Researcher: A glutamate lies among valines on the strands of our target, a bacterial DUF4926 domain-containing protein, with a tryptophan of the starting nanobody resting against it.

Target: MIRELELVVLTQDVPEHGLKAGDLGTVVLIHEAGTGYEVEFATLSGETLAVLTLPADSLRPAATREIAHVREVA

Starting nanobody: QVQLVESGGGLVRTGGSLRLSCAASGSTSSNLWFKWYRQAPGLQREWIATIISPDQIYYASSVEGRFTGSRENEETVYLYLNNLEPEDTAVYYCEVLVVRERRSYWGQGTQVTVSS

In silico complex, binder last:
């Protein structure tokens, strides 16, 4: 179960915001018993790129043994 | 350490209005995401609003249309409670999410009592 402040990984691109599958975000609100989430995506410097309402099936929790890779946004 | 202070609660008659405020201090300039909750006696705490920005505010269906959130600045938000009913009686809490710390902070709550 995904919880508030948990790191999540996009499973789909969100091209209108320049986001791609594999990008990390943080959950800031859980909608309708977990059918969707409000997720903040930010650069490593802390700049918020977007805060999006996303369906649960477009996200997964980051696994405890995953290493994040970086991508520069346009 | 972030500290939150809620204020603005009180006793009001059915149909009345109140403005609650939540002010954060001690923040490290990270983006702050404010949320409002309430807890009536004997019930679980209920999420009622999340304030992202002046244009991006989310409400629980139980209060939508009657309660209005607003954000004064990076550290202060309000909740306007309109058309209050006795079932709105609760302690109202503010929570702020500090994403860079991956934690939240809570205020002590402010009591709202609606008499019939």
């Amino acid at each position: 179960m995904i919880r508030e402040l948990e790191l999540v990984v996009l499973t789909q691109d969100v091209p209108e915001h320049g986001l791609k599958a594999g990008d990390l975000g943080t959950v800031v609100l859980i909608h309708e018993a977990g059918t969707g989430y409000e997720v903040e995506f930010a650069t490593l410097s802390g700049e918020t790129l977007a805060v999006l309402t996303l369906p649960a099936d477009s996200l997964r929790p980051a696994a405890t043994r995953e290493i994040a890779h970086v991508r520069e946004v346009a | 350490q972030v500290q939150l202070v809620e204020s603005g609660g009180g006793l009001v008659r059915t149909g009345g209005s109140l403005r609650l405020s939540c002010a954060a201090s001690g923040s490290t300039s990270s983006n702050l995401w404010f949320k409002w909750y309430r807890q009536a006696p004997g019930l679980q705490r209920e999420w009622i609003a999340t304030i992202i920005s002046p244009d991006q505010i989310y409400y629980a269906s139980s209060v939508e249309g009657r309660f209005t959130g607003s954000r004064e600045n990076e550290e202060t938000v309000y909740l306007y409670l309109n058309n209050l009913e006795p079932e709105d009686t609760a302690v109202y809490y503010c929570e702020v999410l500090v994403v860079r710390e991956r934690r939240s902070y809570w205020g002590q709550g402010t009591q709202v009592t609606v008499s019939s």

Modeller: Those are target E40 and nanobody W33, numbering each chain sequentially rather than by an antibody scheme. Every structure and effect here is computed, with nothing measured in a lab. Each mutant is compared with the template, the best design so far.

Researcher: What does R to W at position 102 do?

Modeller: It is predicted to impair binding. In CDR3, R102 hydrogen-bonds to the target's L5 backbone and lies against L7. Tryptophan may not reproduce that bond, but the mutant has no reliable placement.

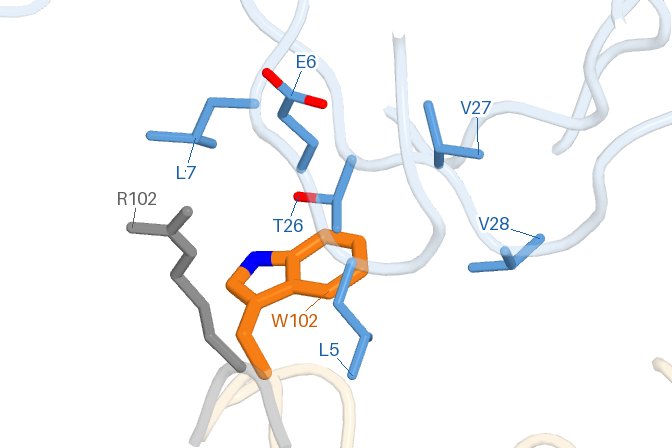
R to W at position 102 on the template's pose, with the old side chain gray, the new orange, and target residues including L5 and L7 blue. Here and below, any dashes link polar atoms that lie close in one sampled model; only those that persist from model to model count as bonds in the text.

Researcher: T to H at position 50, I to L at 52, and R to P at 103?

Modeller: That mutant is a poorer predicted binder. CDR2's T50 and I52 rest on target L29 and V51 respectively. The new contacts are uncertain, and no single substitution can be blamed.

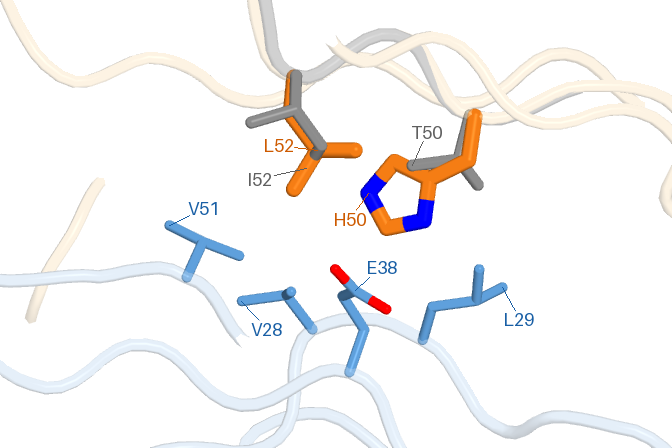
T to H at position 50 and I to L at 52, overlaid near target L29 and V51.

Researcher: L to R at position 97?

Modeller: It underperforms in silico. L97 in CDR3 covers target L5 and V28, a greasy patch that probably suits a charge poorly, though arginine's placement is unresolved.

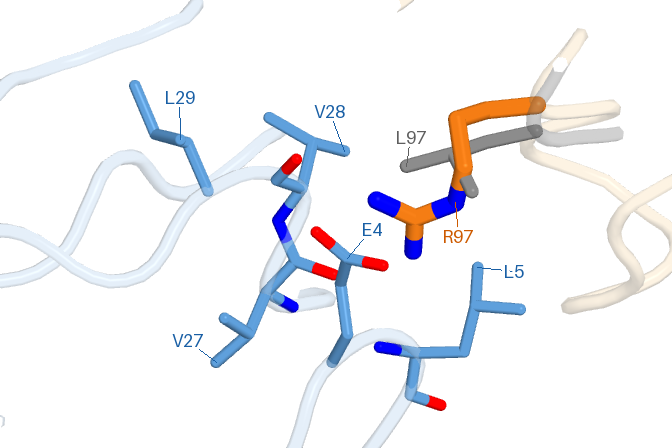
L to R at position 97, overlaid near target L5 and V28.

Researcher: K to M at position 35, L to I at 97, and R to Y at 102?

Modeller: Together they are predicted to be harmful. No dependable pose emerges, but methionine cannot keep the salt bridge from CDR1's K35 to target E4, which is one possible cause.

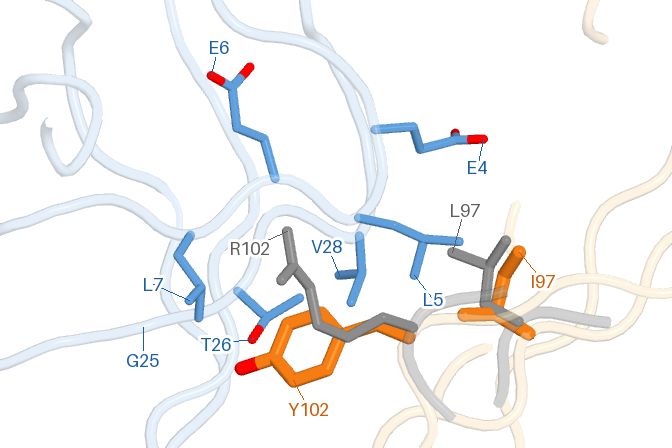
L to I at position 97 and R to Y at 102, overlaid near target L5, L7 and V28.

Researcher: Q to M at position 56?

Modeller: It is predicted to be harmless, without gain, so Q56 stays. This CDR2 glutamine hydrogen-bonds to target E38 and the V51 backbone. Methionine leans on V51 instead, perhaps compensating.

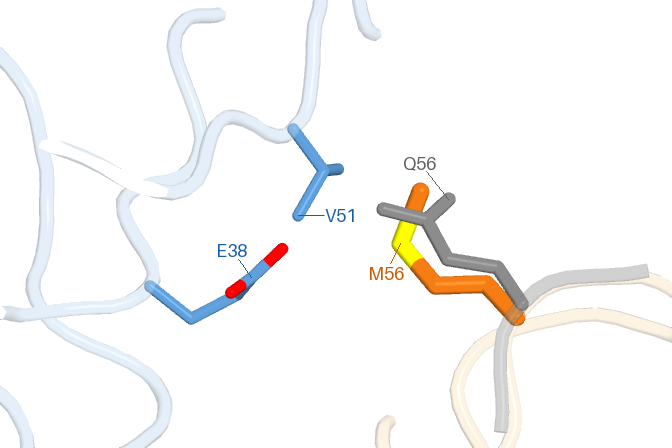
Q to M at position 56, beside target E38 and V51.

Researcher: Y to K at position 58, with R to Y at 102?

Modeller: This pair is less likely to bind, by the model. CDR2's Y58 lies against target L29, H31 and E38, hydrogen-bonding to the last. Either its contacts or R102's could be missed; the mutant's pose is too uncertain to tell.

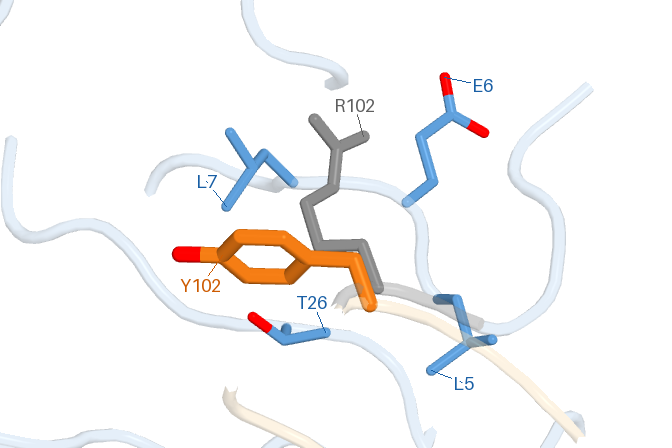
R to Y at position 102, overlaid near target L5 and L7.

Researcher: R to M at position 103?

Modeller: Predicted binding is about the same. Both side chains only graze target L5 from CDR3, so the charge seems dispensable.

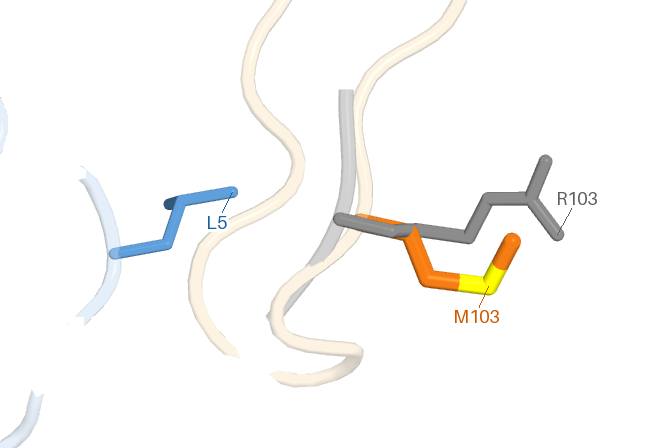
R to M at position 103, beside target L5.

Researcher: N to S at position 31, with Y to K at 58?

Modeller: It matches the template in silico. Lysine gives up the tyrosine's packing and hydrogen bond, and CDR2 loses contacts with target V51. Serine in CDR1 keeps the bond to target T48 and adds one to E40, as does nanobody W33, possibly offsetting those losses.

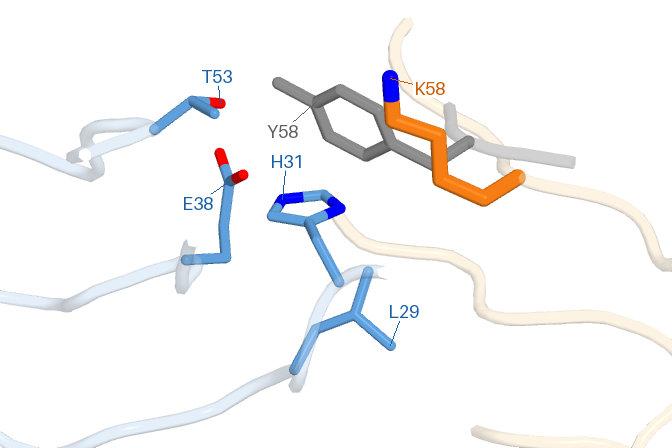
Y to K at position 58, beside target L29, H31 and E38.

Researcher: S to N at position 104?

Modeller: It is predicted to be neutral, so the start remains the template. Either CDR3 residue merely brushes target L5, and nanobody Q56 loses its backbone bond to target V51 without evident cost.

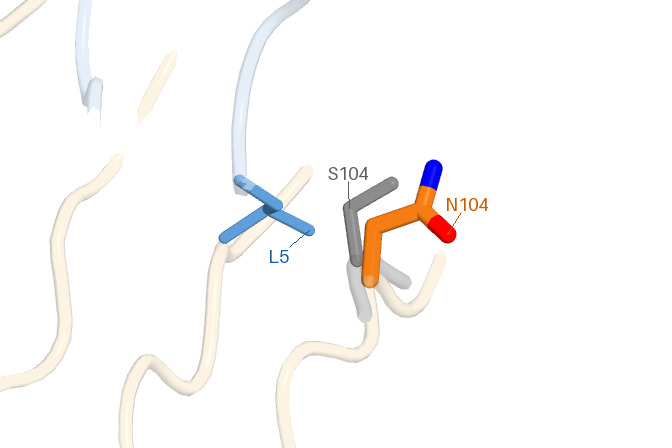
S to N at position 104, beside target L5.

Researcher: N to R at position 31, L to Y at 97, and R to T at 100?

Modeller: The combination is predicted to impair binding. The original residues contact target T48, the L5 and V28 patch, and the S45 backbone, respectively. Tyrosine might crowd that patch, but there is no trustworthy pose to confirm it.

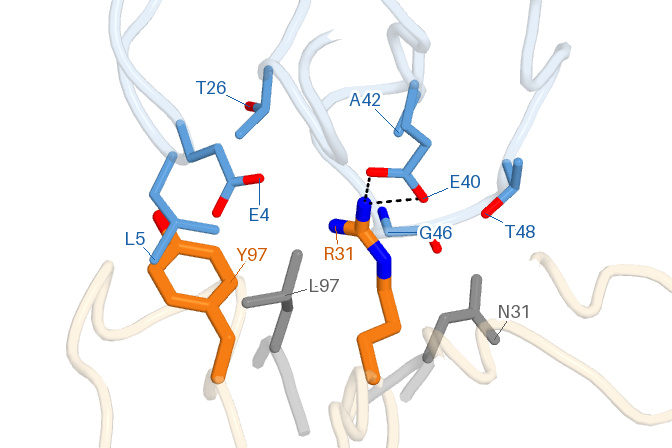
N to R at position 31 and L to Y at 97, near target L5, E40 and T48.

Researcher: N to R at position 31, with V to M at 99?

Modeller: This is a far better predicted binder and becomes the template. R31 trades the hydrogen bond to target T48 for a salt bridge with E40 and contact with G46. In CDR3, valine reached only target T26, whereas methionine spans L5, T26, V28 and E40. Charge pairing and fuller packing may both contribute.

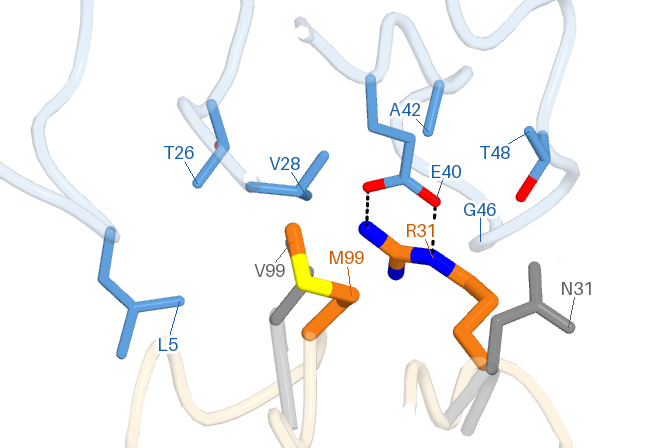
N to R at position 31 and V to M at 99, near target T26, V28 and E40.

Researcher: R to P at position 103, alone?

Modeller: It is far less likely to bind, by the model, and cannot be placed reliably. Arginine's glancing contact with target L5 does not explain that. Since methionine was tolerated, proline probably distorts the CDR3 backbone.

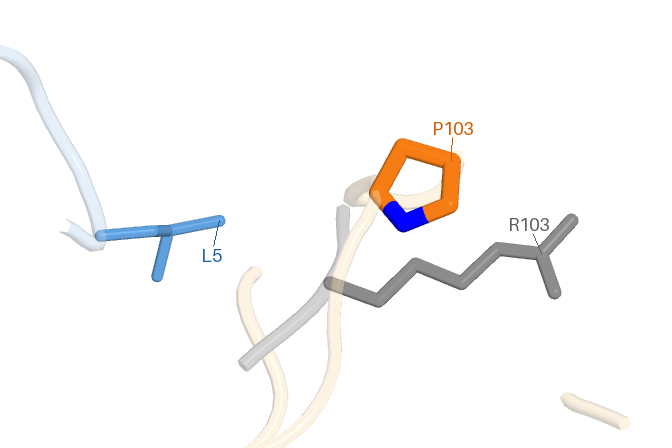
R to P at position 103, overlaid near target L5.

Researcher: R to I at position 31, T to W at 50, and E to R at 95?

Modeller: That mutant underperforms badly in silico, with no convincing pose. Replacing CDR3's E95 might ease repulsion from target E4, but isoleucine cannot form the bridge to target E40, and tryptophan adds bulk near target L29. Their effects cannot be separated.

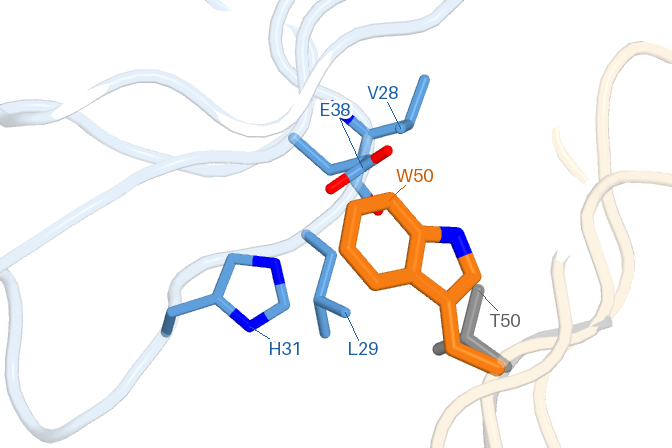
T to W at position 50, overlaid near target L29 and E38.

Researcher: R back to N at position 31, with Q to L at 56?

Modeller: The pair is predicted to be harmful. Asparagine replaces the salt bridge with hydrogen bonds to target E40 and T48, while leucine loses the bonds to target E38 and V51. Unlike methionine earlier, it offers no packing on V51. Either substitution could matter.

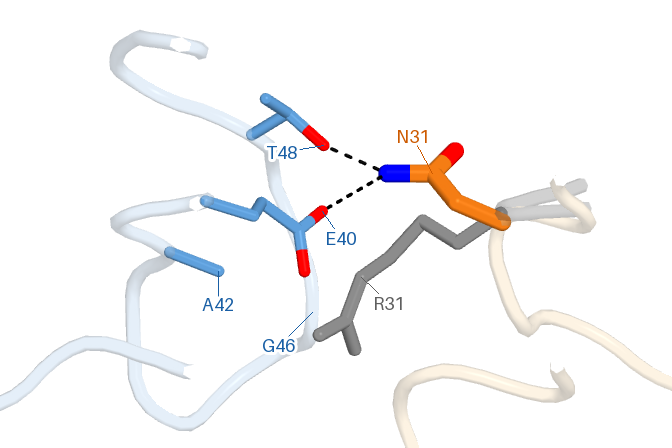
R to N at position 31, beside target E40 and T48.

Researcher: W to Y at position 33, P to N at 54, and D to G at 55?

Modeller: This mutant outperforms the template in silico and replaces it. In CDR1, Y33 keeps the ring contact with target V28 and E40, reaches V51, and hydrogen-bonds to E40, although nanobody R31 loses its contacts. The hydroxyl may help, but the two CDR2 substitutions, neither steadily touching the target, could act through loop shape.

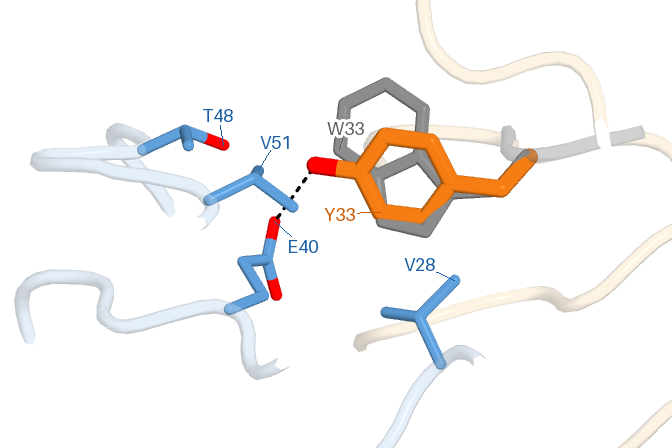
W to Y at position 33, beside target V28, E40 and V51.

Researcher: G back to D at position 55?

Modeller: It is predicted to improve binding and is carried forward. Neither residue has a lasting target contact, so the effect looks indirect, perhaps through a less flexible loop. R31 regains target E40 and G46, and M99 regains target L5, while Y33 leaves target V51.

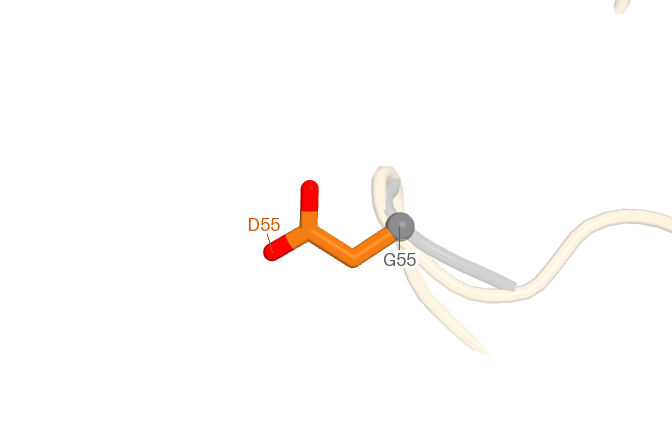
G to D at position 55, with no target residue close enough to draw.

Researcher: R to Y at position 102, alone?

Modeller: The result is a poorer predicted binder. Tyrosine keeps the packing against target L7 and T26 but loses the L5 backbone bond. With tryptophan's earlier result, this suggests a ring cannot replace arginine's hydrogen bonding.

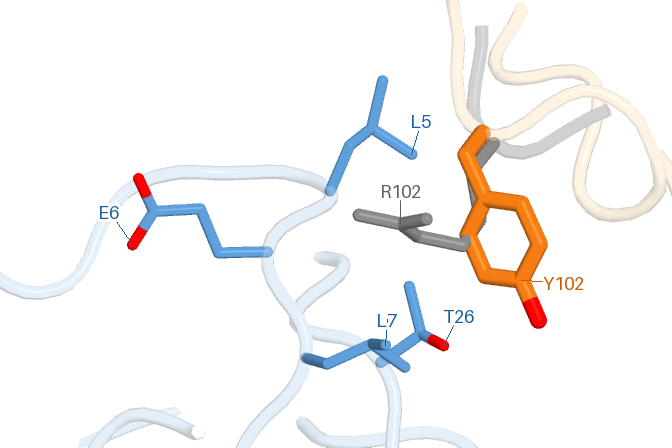
R to Y at position 102, beside target L5, L7 and T26.

Researcher: I to W at position 52, L to N at 97, and S to M at 104?

Modeller: They are predicted to impair binding severely. N97 keeps target L5 but loses E4 and V28. W52 extends to target E40 and T48, while nanobody R31 and Y33 lose their bonds to E40, possibly through crowding. Position 104 stays peripheral.

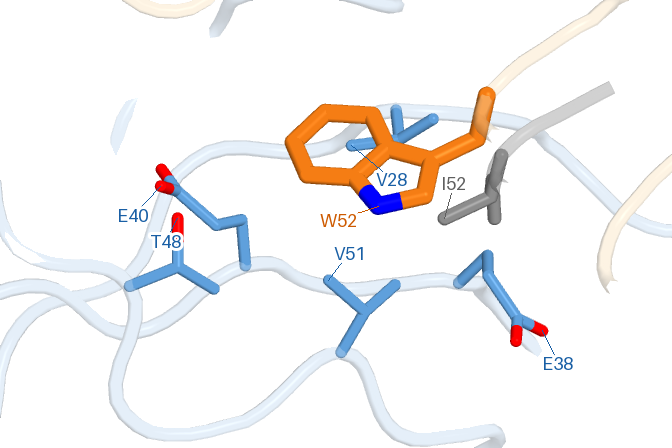
I to W at position 52, beside target V28, E40 and V51.

Researcher: Which design is best overall?

Modeller: The one carrying R31, Y33, N54 and M99, a far better predicted binder than the start, with a confidently modelled interface: QVQLVESGGGLVRTGGSLRLSCAASGSTSSRLYFKWYRQAPGLQREWIATIISNDQIYYASSVEGRFTGSRENEETVYLYLNNLEPEDTAVYYCEVLVMRERRSYWGQGTQVTVSS

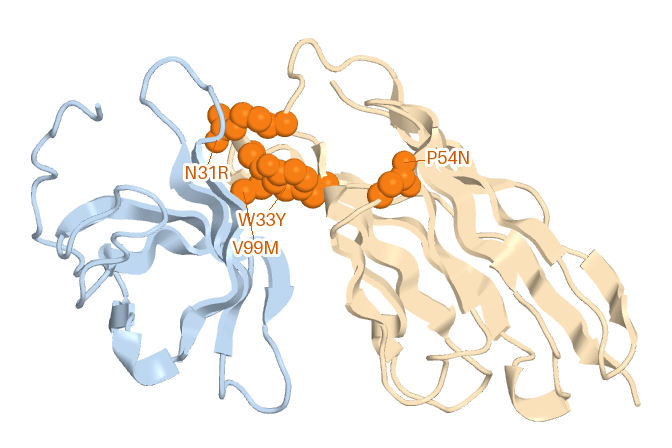
The whole final complex, target pale blue and nanobody pale orange, with side chains differing from the start as orange spheres.

Researcher: What does this target want from a binder?

Modeller: The predictions favor hydrophobic cover for its strands and polar partners for its glutamates. Nanobody I52, L97 and M99 surround target V28, while framework W47 covers target L29. Cationic R31 and hydroxyl-bearing Y33 meet target E40, K35 pairs with target E4, and R102 bonds to the target's L5 backbone. Q56 and Y58 engage target E38 but appear more tolerant.

The predictions disfavor arginine at position 97, aromatics at 102 and proline at 103. Bulky rings at 50 or 52 also look risky, though that evidence comes only from combined substitutions.